Q: The target is UPF0122 protein E7391_09355, from Eubacteriales: MNKVKNLKISYLLDFYKNILPEKQYNALDLYYNEDLSLAEIASEVGITRQGVRDSIKRGESELLKLEEKLMLMKKLESIEEKVNDIKEALKSEDLNLVMQKIDITLDEIYK

The starting nanobody, numbered sequentially along its chain: QVQLVESGGGLVQPGRSLRLSCAASGYISRLSVLAWYRQAPGKQRELVASIRGSGITNYADSVKGRFTISRDNGKNTVYLQMNSLKPEDTAVYYCNVPFKDYWGQGTQVTVSS

Computed backbone of the complex, before any changes:
């Protein structure tokens, strides 16, 4: 069976894994990180496939809610982009431009 | 705007290997997911493999154990090593940066005896 796992959830899991309740994290870890099928997880944990699916869906919903409220993934991406802008500005040797880009990055951090 | 260019496709016999490359014209976030998709004639485009910023990979069941995705952030490049190729792997392969909607034009892989 050629299943396609949710890329957005996979991405969010990297940012929020330490916040999730253990039960939800364990199901997501087996599914997204160990890349197991629902059947393999059910056999491993000793519950039904529907129980595994329900645990995964609940964990997925929590990840989406966390990003909606905290915006951690989005904020880290924005900071990374601004740090890259600093690195590019260094090539110009214009110290005023470099300082401007640093201030912009600090503003993003404090926002 | 980042441009993606796939390369490394071709015509090969079953059981052989190919390595696909996807070069980006600009910076690709180290945090982003990078992915390979494929589209066979008459079929919908399907996810083949993905690699997260953490290095964790996921594969379609049909390629697991045969294909390996990797990334080189220093070169803004993602790779797909395809071993033990089968006729059903015949498709146009696309690299993609999910959530940024960056797509390449694709590279043809044909596996035929």
């Amino acid at each position: 069976m050629n299943k396609v796992k949710n890329l957005k959830i996979s991405y969010l899991l990297d940012f929020y894994k330490n916040i999730l309740p253990e039960k939800q994290y364990n199901a997501l870890d087996l599914y997204y990180n160990e890349d197991l099928s629902l059947a393999e997880i059910a056999s491993e944990v000793g519950i039904t496939r529907q129980g595994v699916r329900d645990s995964i869906k609940r964990g997925e919903s929590e990840l989406l809610k966390l990003e909606e409220k905290l915006m951690l993934m989005k904020k880290l991406e924005s900071i990374e982009e601004k740090v890259n802008d600093i690195k590019e500005a260094l090539k110009s040797e214009d110290l005023n431009l470099v300082m401007q880009k640093i201030d912009i990055t600090l503003d993003e951090i404090y926002k | 705007q980042v441009q993606l260019v796939e390369s490394g496709g071709g015509l090969v016999q079953p059981g052989r290997s190919l390595r696909l490359s996807c070069a980006a014209s600009g910076y690709i976030s180290r945090l982003s997911v990078l992915a390979w998709y494929r589209q066979a004639p008459g079929k919908q485009r399907e996810l083949v493999a993905s690699i997260r910023g953490s290095g964790i990979t996921n594969y379609a069941d049909s390629v697991k154990g045969r294909f390996t995705i990797s990334r080189d952030n220093g070169k803004n490049t993602v790779y797909l090593q395809m071993n033990s190729l089968k006729p059903e792997d015949t498709a146009v392969y696309y690299c993609n940066v999910p959530f940024k909607d960056y797509w390449g034009q694709g590279t043809q892989v044909t596996v035929s005896s």

A: All structures and changes in binding here are computed, not measured.

Q: What does S32D+F99Y do to the nanobody?

A: Predicted affinity is lower. Originally, S32 in CDR1 grazes the target's Y11, while F99 in CDR3 rests against its L7, K8 and Y11. The mutant has no reliable modelled pose. Added polarity may suit this greasy patch poorly, but the mutations' effects can't be separated.

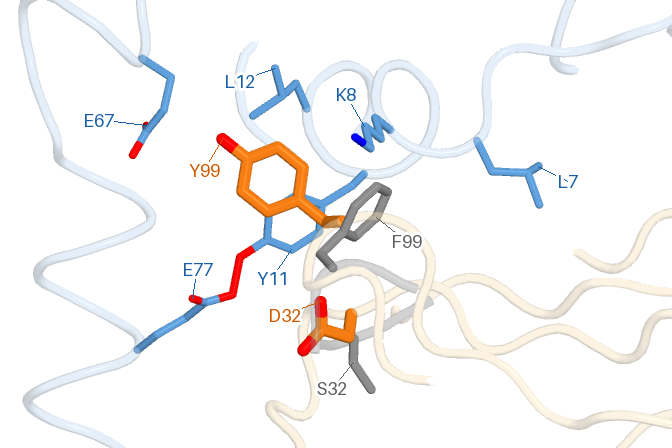
S32D+F99Y near the target's L7, K8 and Y11, with old side chains gray, new ones orange and target residues blue. Throughout, dashed lines are the polar contacts of just the one model drawn; the text follows the consensus of the predictions, so the two can differ.

Q: And S50Y+P98S?

A: That is a large predicted loss. S50 in CDR2 brushes the target's L7, and P98 in CDR3 leans on it. With no dependable pose, crowding by tyrosine and loss of proline's rigidity both remain guesses.

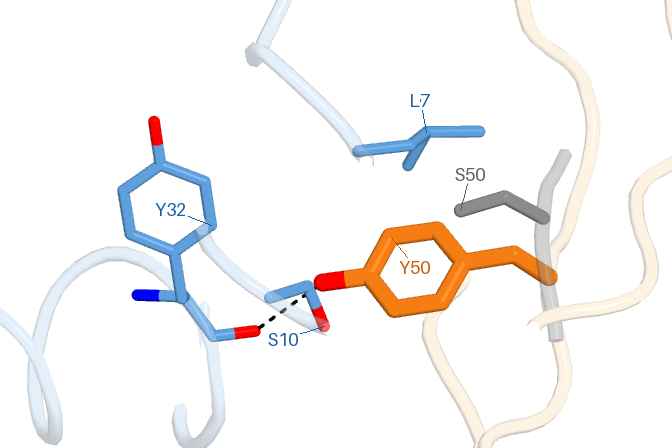
S50Y+P98S, showing position 50 beside the target's L7, S10 and Y32.

Q: How does S32I fare alone?

A: It scores below the baseline, still the starting design. Serine only skims the target's Y11, and the isoleucine variant can't be placed confidently. Perhaps there is little room here.

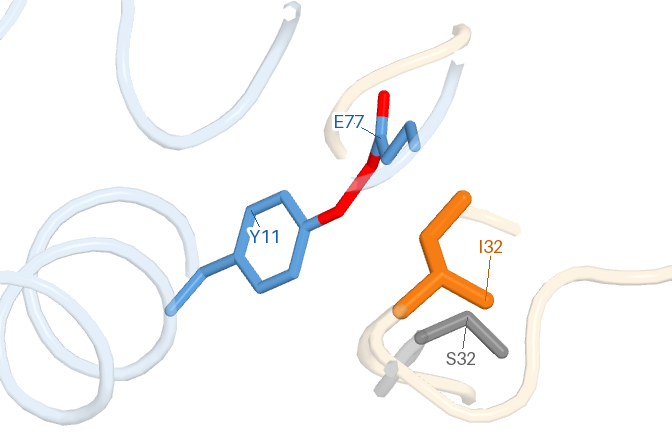
S32I with the target's Y11 and E77.

Q: What about Y59F, in CDR2?

A: Predicted affinity is essentially unchanged, so the baseline stays. Both residues hydrogen-bond to the target's D35 through their backbone, which needs no ring hydroxyl.

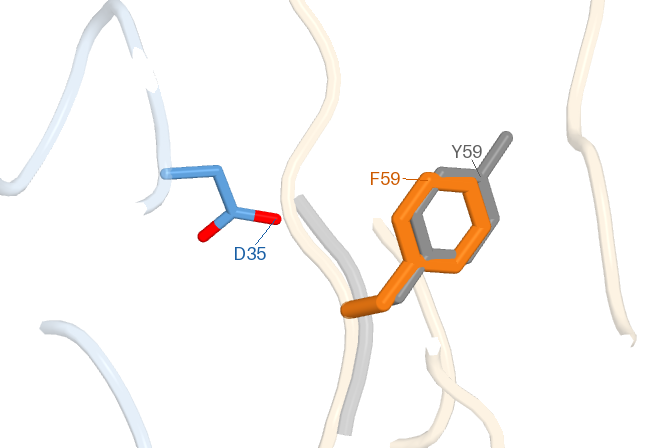
Y59F beside the target's D35.

Q: And its neighbour, N58L?

A: This is a predicted gain, and it becomes the baseline. Asparagine hydrogen-bonds to the target's D35 and Y32 backbone. Leucine gives up those bonds and nestles against K5, Y32 and D35, while the binder's S54 adds a backbone hydrogen bond to the target's D14. Covering the aromatic ring and lysine's carbon chain may be worth more than the polar contacts.

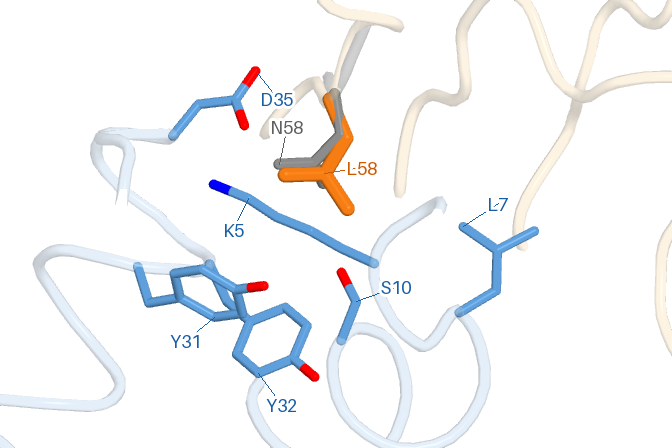
N58L among the target's K5, Y32 and D35.

Q: What happens with L31H+V33W, in CDR1?

A: The design is far less likely to bind, by the model. Leucine 31 fits against the target's F15, L76, E77 and E80, whereas histidine keeps no stable contact. Tryptophan extends valine's contact with the target's Y11 to L7 and S10, but the binder's Y27 and R30 lose their hold on E80. New framework hydrogen bonds to the target's N2 and K3 suggest a shifted pose, which either mutation might cause.

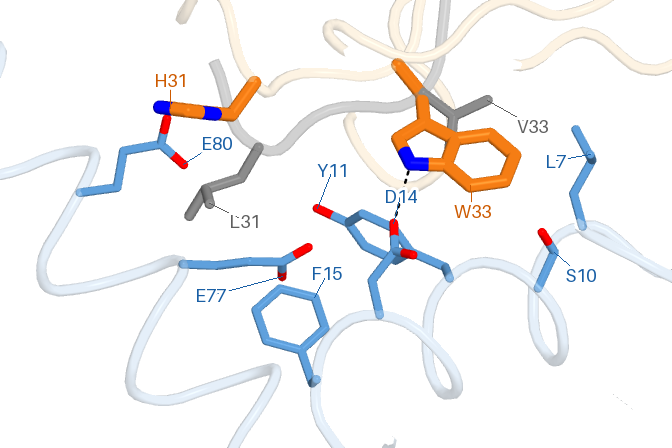
L31H+V33W with the target's L7, S10, Y11, F15, E77 and E80.

Q: What does V33Y do?

A: Predicted affinity is much lower. Valine sits against the target's Y11, while the tyrosine variant has no trustworthy pose. An aromatic ring may be too bulky, which would also fit the tryptophan result.

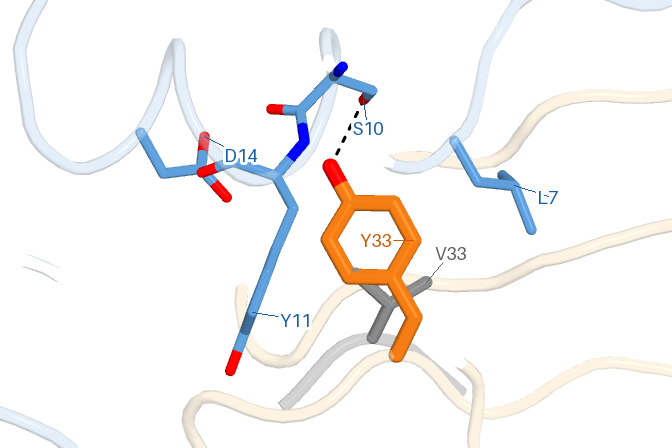
V33Y facing the target's L7, S10, Y11 and D14.

Q: How about R30K, in CDR1?

A: It scores level with the baseline and isn't kept. Lysine retains arginine's backbone hydrogen bond to the target's E80. A new bond from framework E46 to the target's N2 brings no evident benefit.

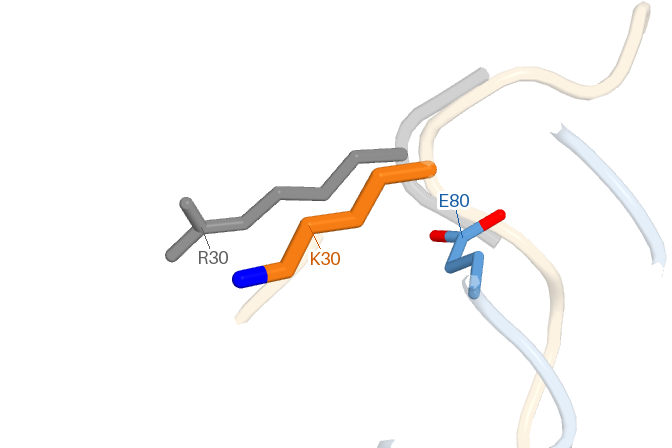
R30K beside the target's E80.

Q: And V33L?

A: Predicted affinity is higher, so this mutation carries forward. Leucine keeps valine's contact with the target's Y11 and also reaches L7, while framework K64 settles against the target's D35. A slightly longer aliphatic chain seems to fill space without an aromatic ring's bulk.

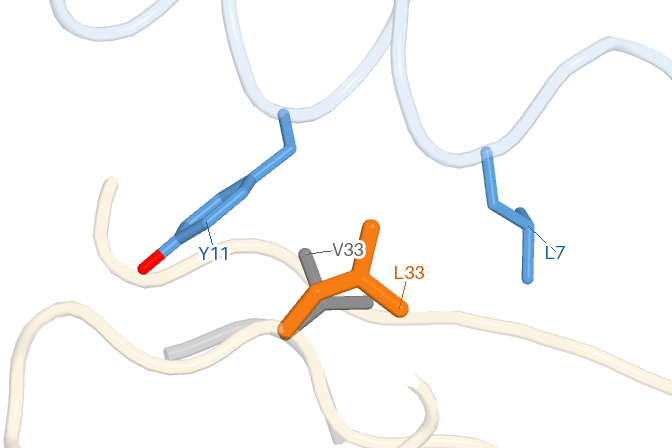
V33L against the target's L7 and Y11.

Q: What comes of reversing a charge with R30E?

A: The prediction hardly moves, and arginine stays. The backbone bond to the target's E80 fades to a faint touch, and the binder's L31 loses contact with E77. Even beside these acids, the charge at 30 appears unimportant.

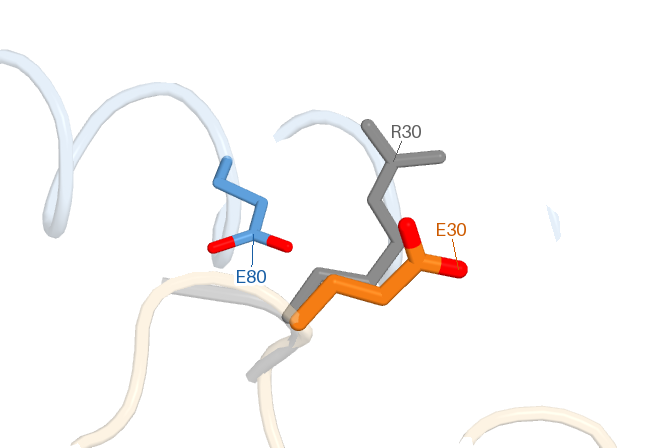
R30E near the target's E80.

Q: What about R52T, in CDR2?

A: It scores far below the baseline. Arginine forms a salt bridge with the target's D14, hydrogen-bonds to S10 and N33, and lies against S10 and D14. The threonine variant has no reliable pose, plausibly because a short, neutral side chain can't reproduce that network.

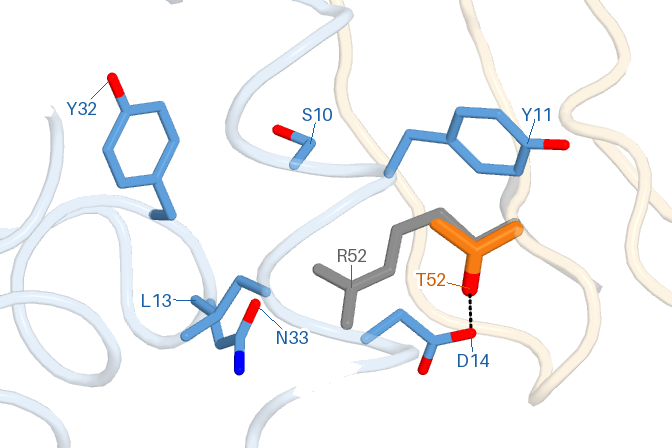
R52T with the target's S10, D14 and N33.

Q: And Y27F, in CDR1?

A: There is no real predicted change, so it isn't adopted. Tyrosine hydrogen-bonds to the target's E80 and touches N84, while phenylalanine lies against both. The hydroxyl looks dispensable.

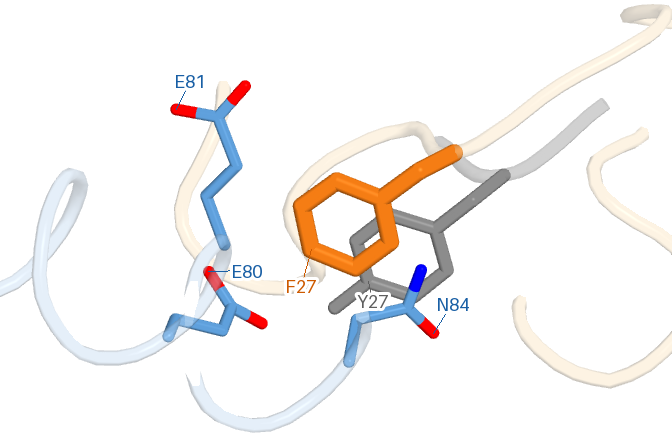
Y27F with the target's E80, E81 and N84.

Q: How does R30G+F99Y compare?

A: The pair is a predicted loss. Glycine keeps the backbone bond to the target's E80. Tyrosine retains phenylalanine's contacts with the target's K8 and Y11 but trades L7 for M73. That trade could matter, as could glycine's flexibility; neither mutation is tested alone.

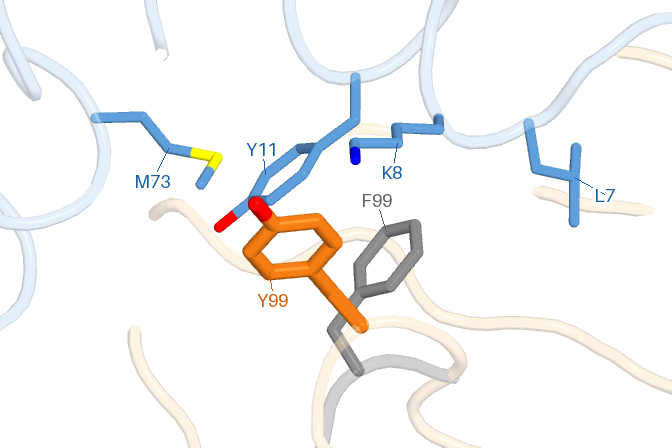
R30G+F99Y, showing position 99 with the target's L7, K8, Y11 and M73.

Q: What does Y27W+S32T give?

A: It scores above the baseline and replaces it. Tryptophan drops tyrosine's hydrogen bond but spreads across the target's E80, E81 and N84. Threonine, like serine, only grazes the target's Y11. The binder's L31 and K64 lose packing against E77 and D35, respectively. The broader ring is a plausible contributor, though this step doesn't isolate it.

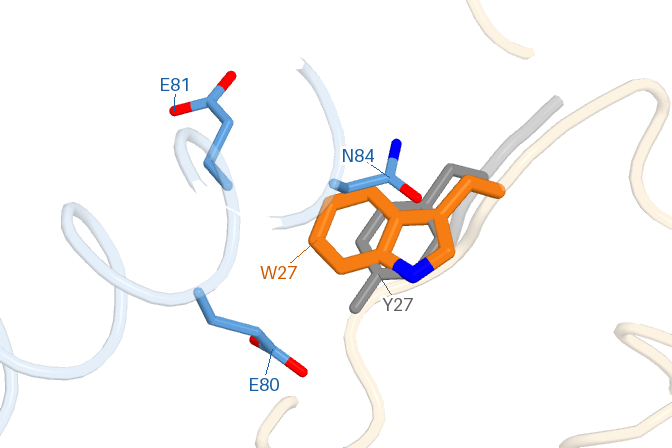
Y27W+S32T, showing position 27 against the target's E80, E81 and N84.

Q: And L58H?

A: By the model, binding is less likely. Histidine hydrogen-bonds to the target's D35 but gives up leucine's packing on K5, Y32 and D35. The binder's Y59 and K64 also lose their hydrogen bonds to D35, although its L31 regains E77. As with asparagine, a polar side chain seems the poorer fit.

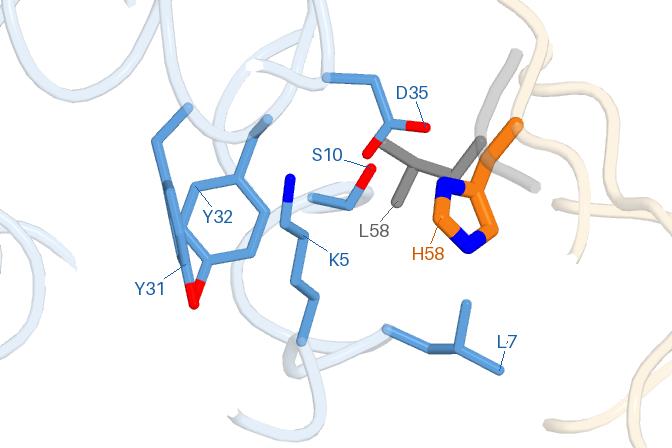
L58H among the target's K5, Y32 and D35.

Q: What happens with S29P+Y59R?

A: Predicted affinity is higher, and both join the baseline. Proline in CDR1 gives up serine's hydrogen bond to the target's E80 and hardly meets it, while arginine keeps tyrosine's backbone bond to the target's D35. The binder's L31 gains a backbone bond to E80, and its K100 a salt bridge with E81. Proline may stiffen the loop and arginine may complement the nearby acid, but the credit can't be divided.

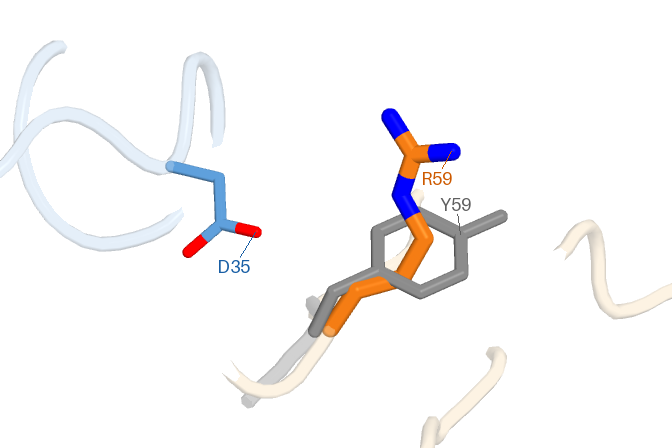
S29P+Y59R, showing position 59 beside the target's D35.

Q: And R30P?

A: It scores about the same, so arginine remains. Proline lacks an amide hydrogen, and the backbone bond to the target's E80 dwindles to a slight touch, apparently at little cost.

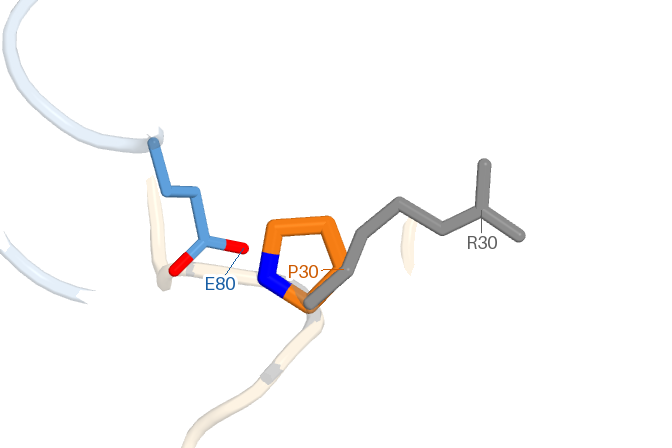
R30P near the target's E80.

Q: Which design comes out best overall?

A: The one carrying Y27W+S29P+S32T+V33L+N58L+Y59R. Its predicted affinity is far higher than the starting design's, and its interface is modelled with confidence.

Its sequence is: QVQLVESGGGLVQPGRSLRLSCAASGWIPRLTLLAWYRQAPGKQRELVASIRGSGITLRADSVKGRFTISRDNGKNTVYLQMNSLKPEDTAVYYCNVPFKDYWGQGTQVTVSS

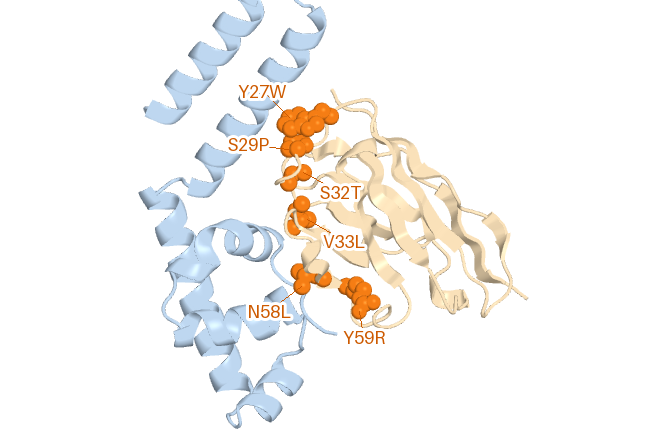
The final complex, target pale blue and binder pale orange, with side chains that differ from the start as orange spheres.

Q: What does this target want from a binder?

A: The predictions favor hydrophobic packing around a polar anchor. That anchor is the binder's R52, whose long, charged side chain engages the target's S10, D14 and N33, with S54 also bonding to D14. Leucine suits binder position 33, against the target's L7 and Y11, and position 58, against its K5, Y32 and D35.

The best design also keeps L31 against the target's F15 and L76, P98 and F99 around its L7, and a broad ring at 27 across its E80, E81 and N84, though these choices are judged mainly in combinations. Binder positions 30 and 59, which bond through their backbones, appear more tolerant.

The predictions argue against shortening R52 to threonine, aromatic bulk at 33, isoleucine at 32 and polar residues at 58. Histidine at 31, tyrosine at 50 or 99, aspartate at 32, glycine at 30 and serine at 98 call for caution, but each loses only as part of a pair.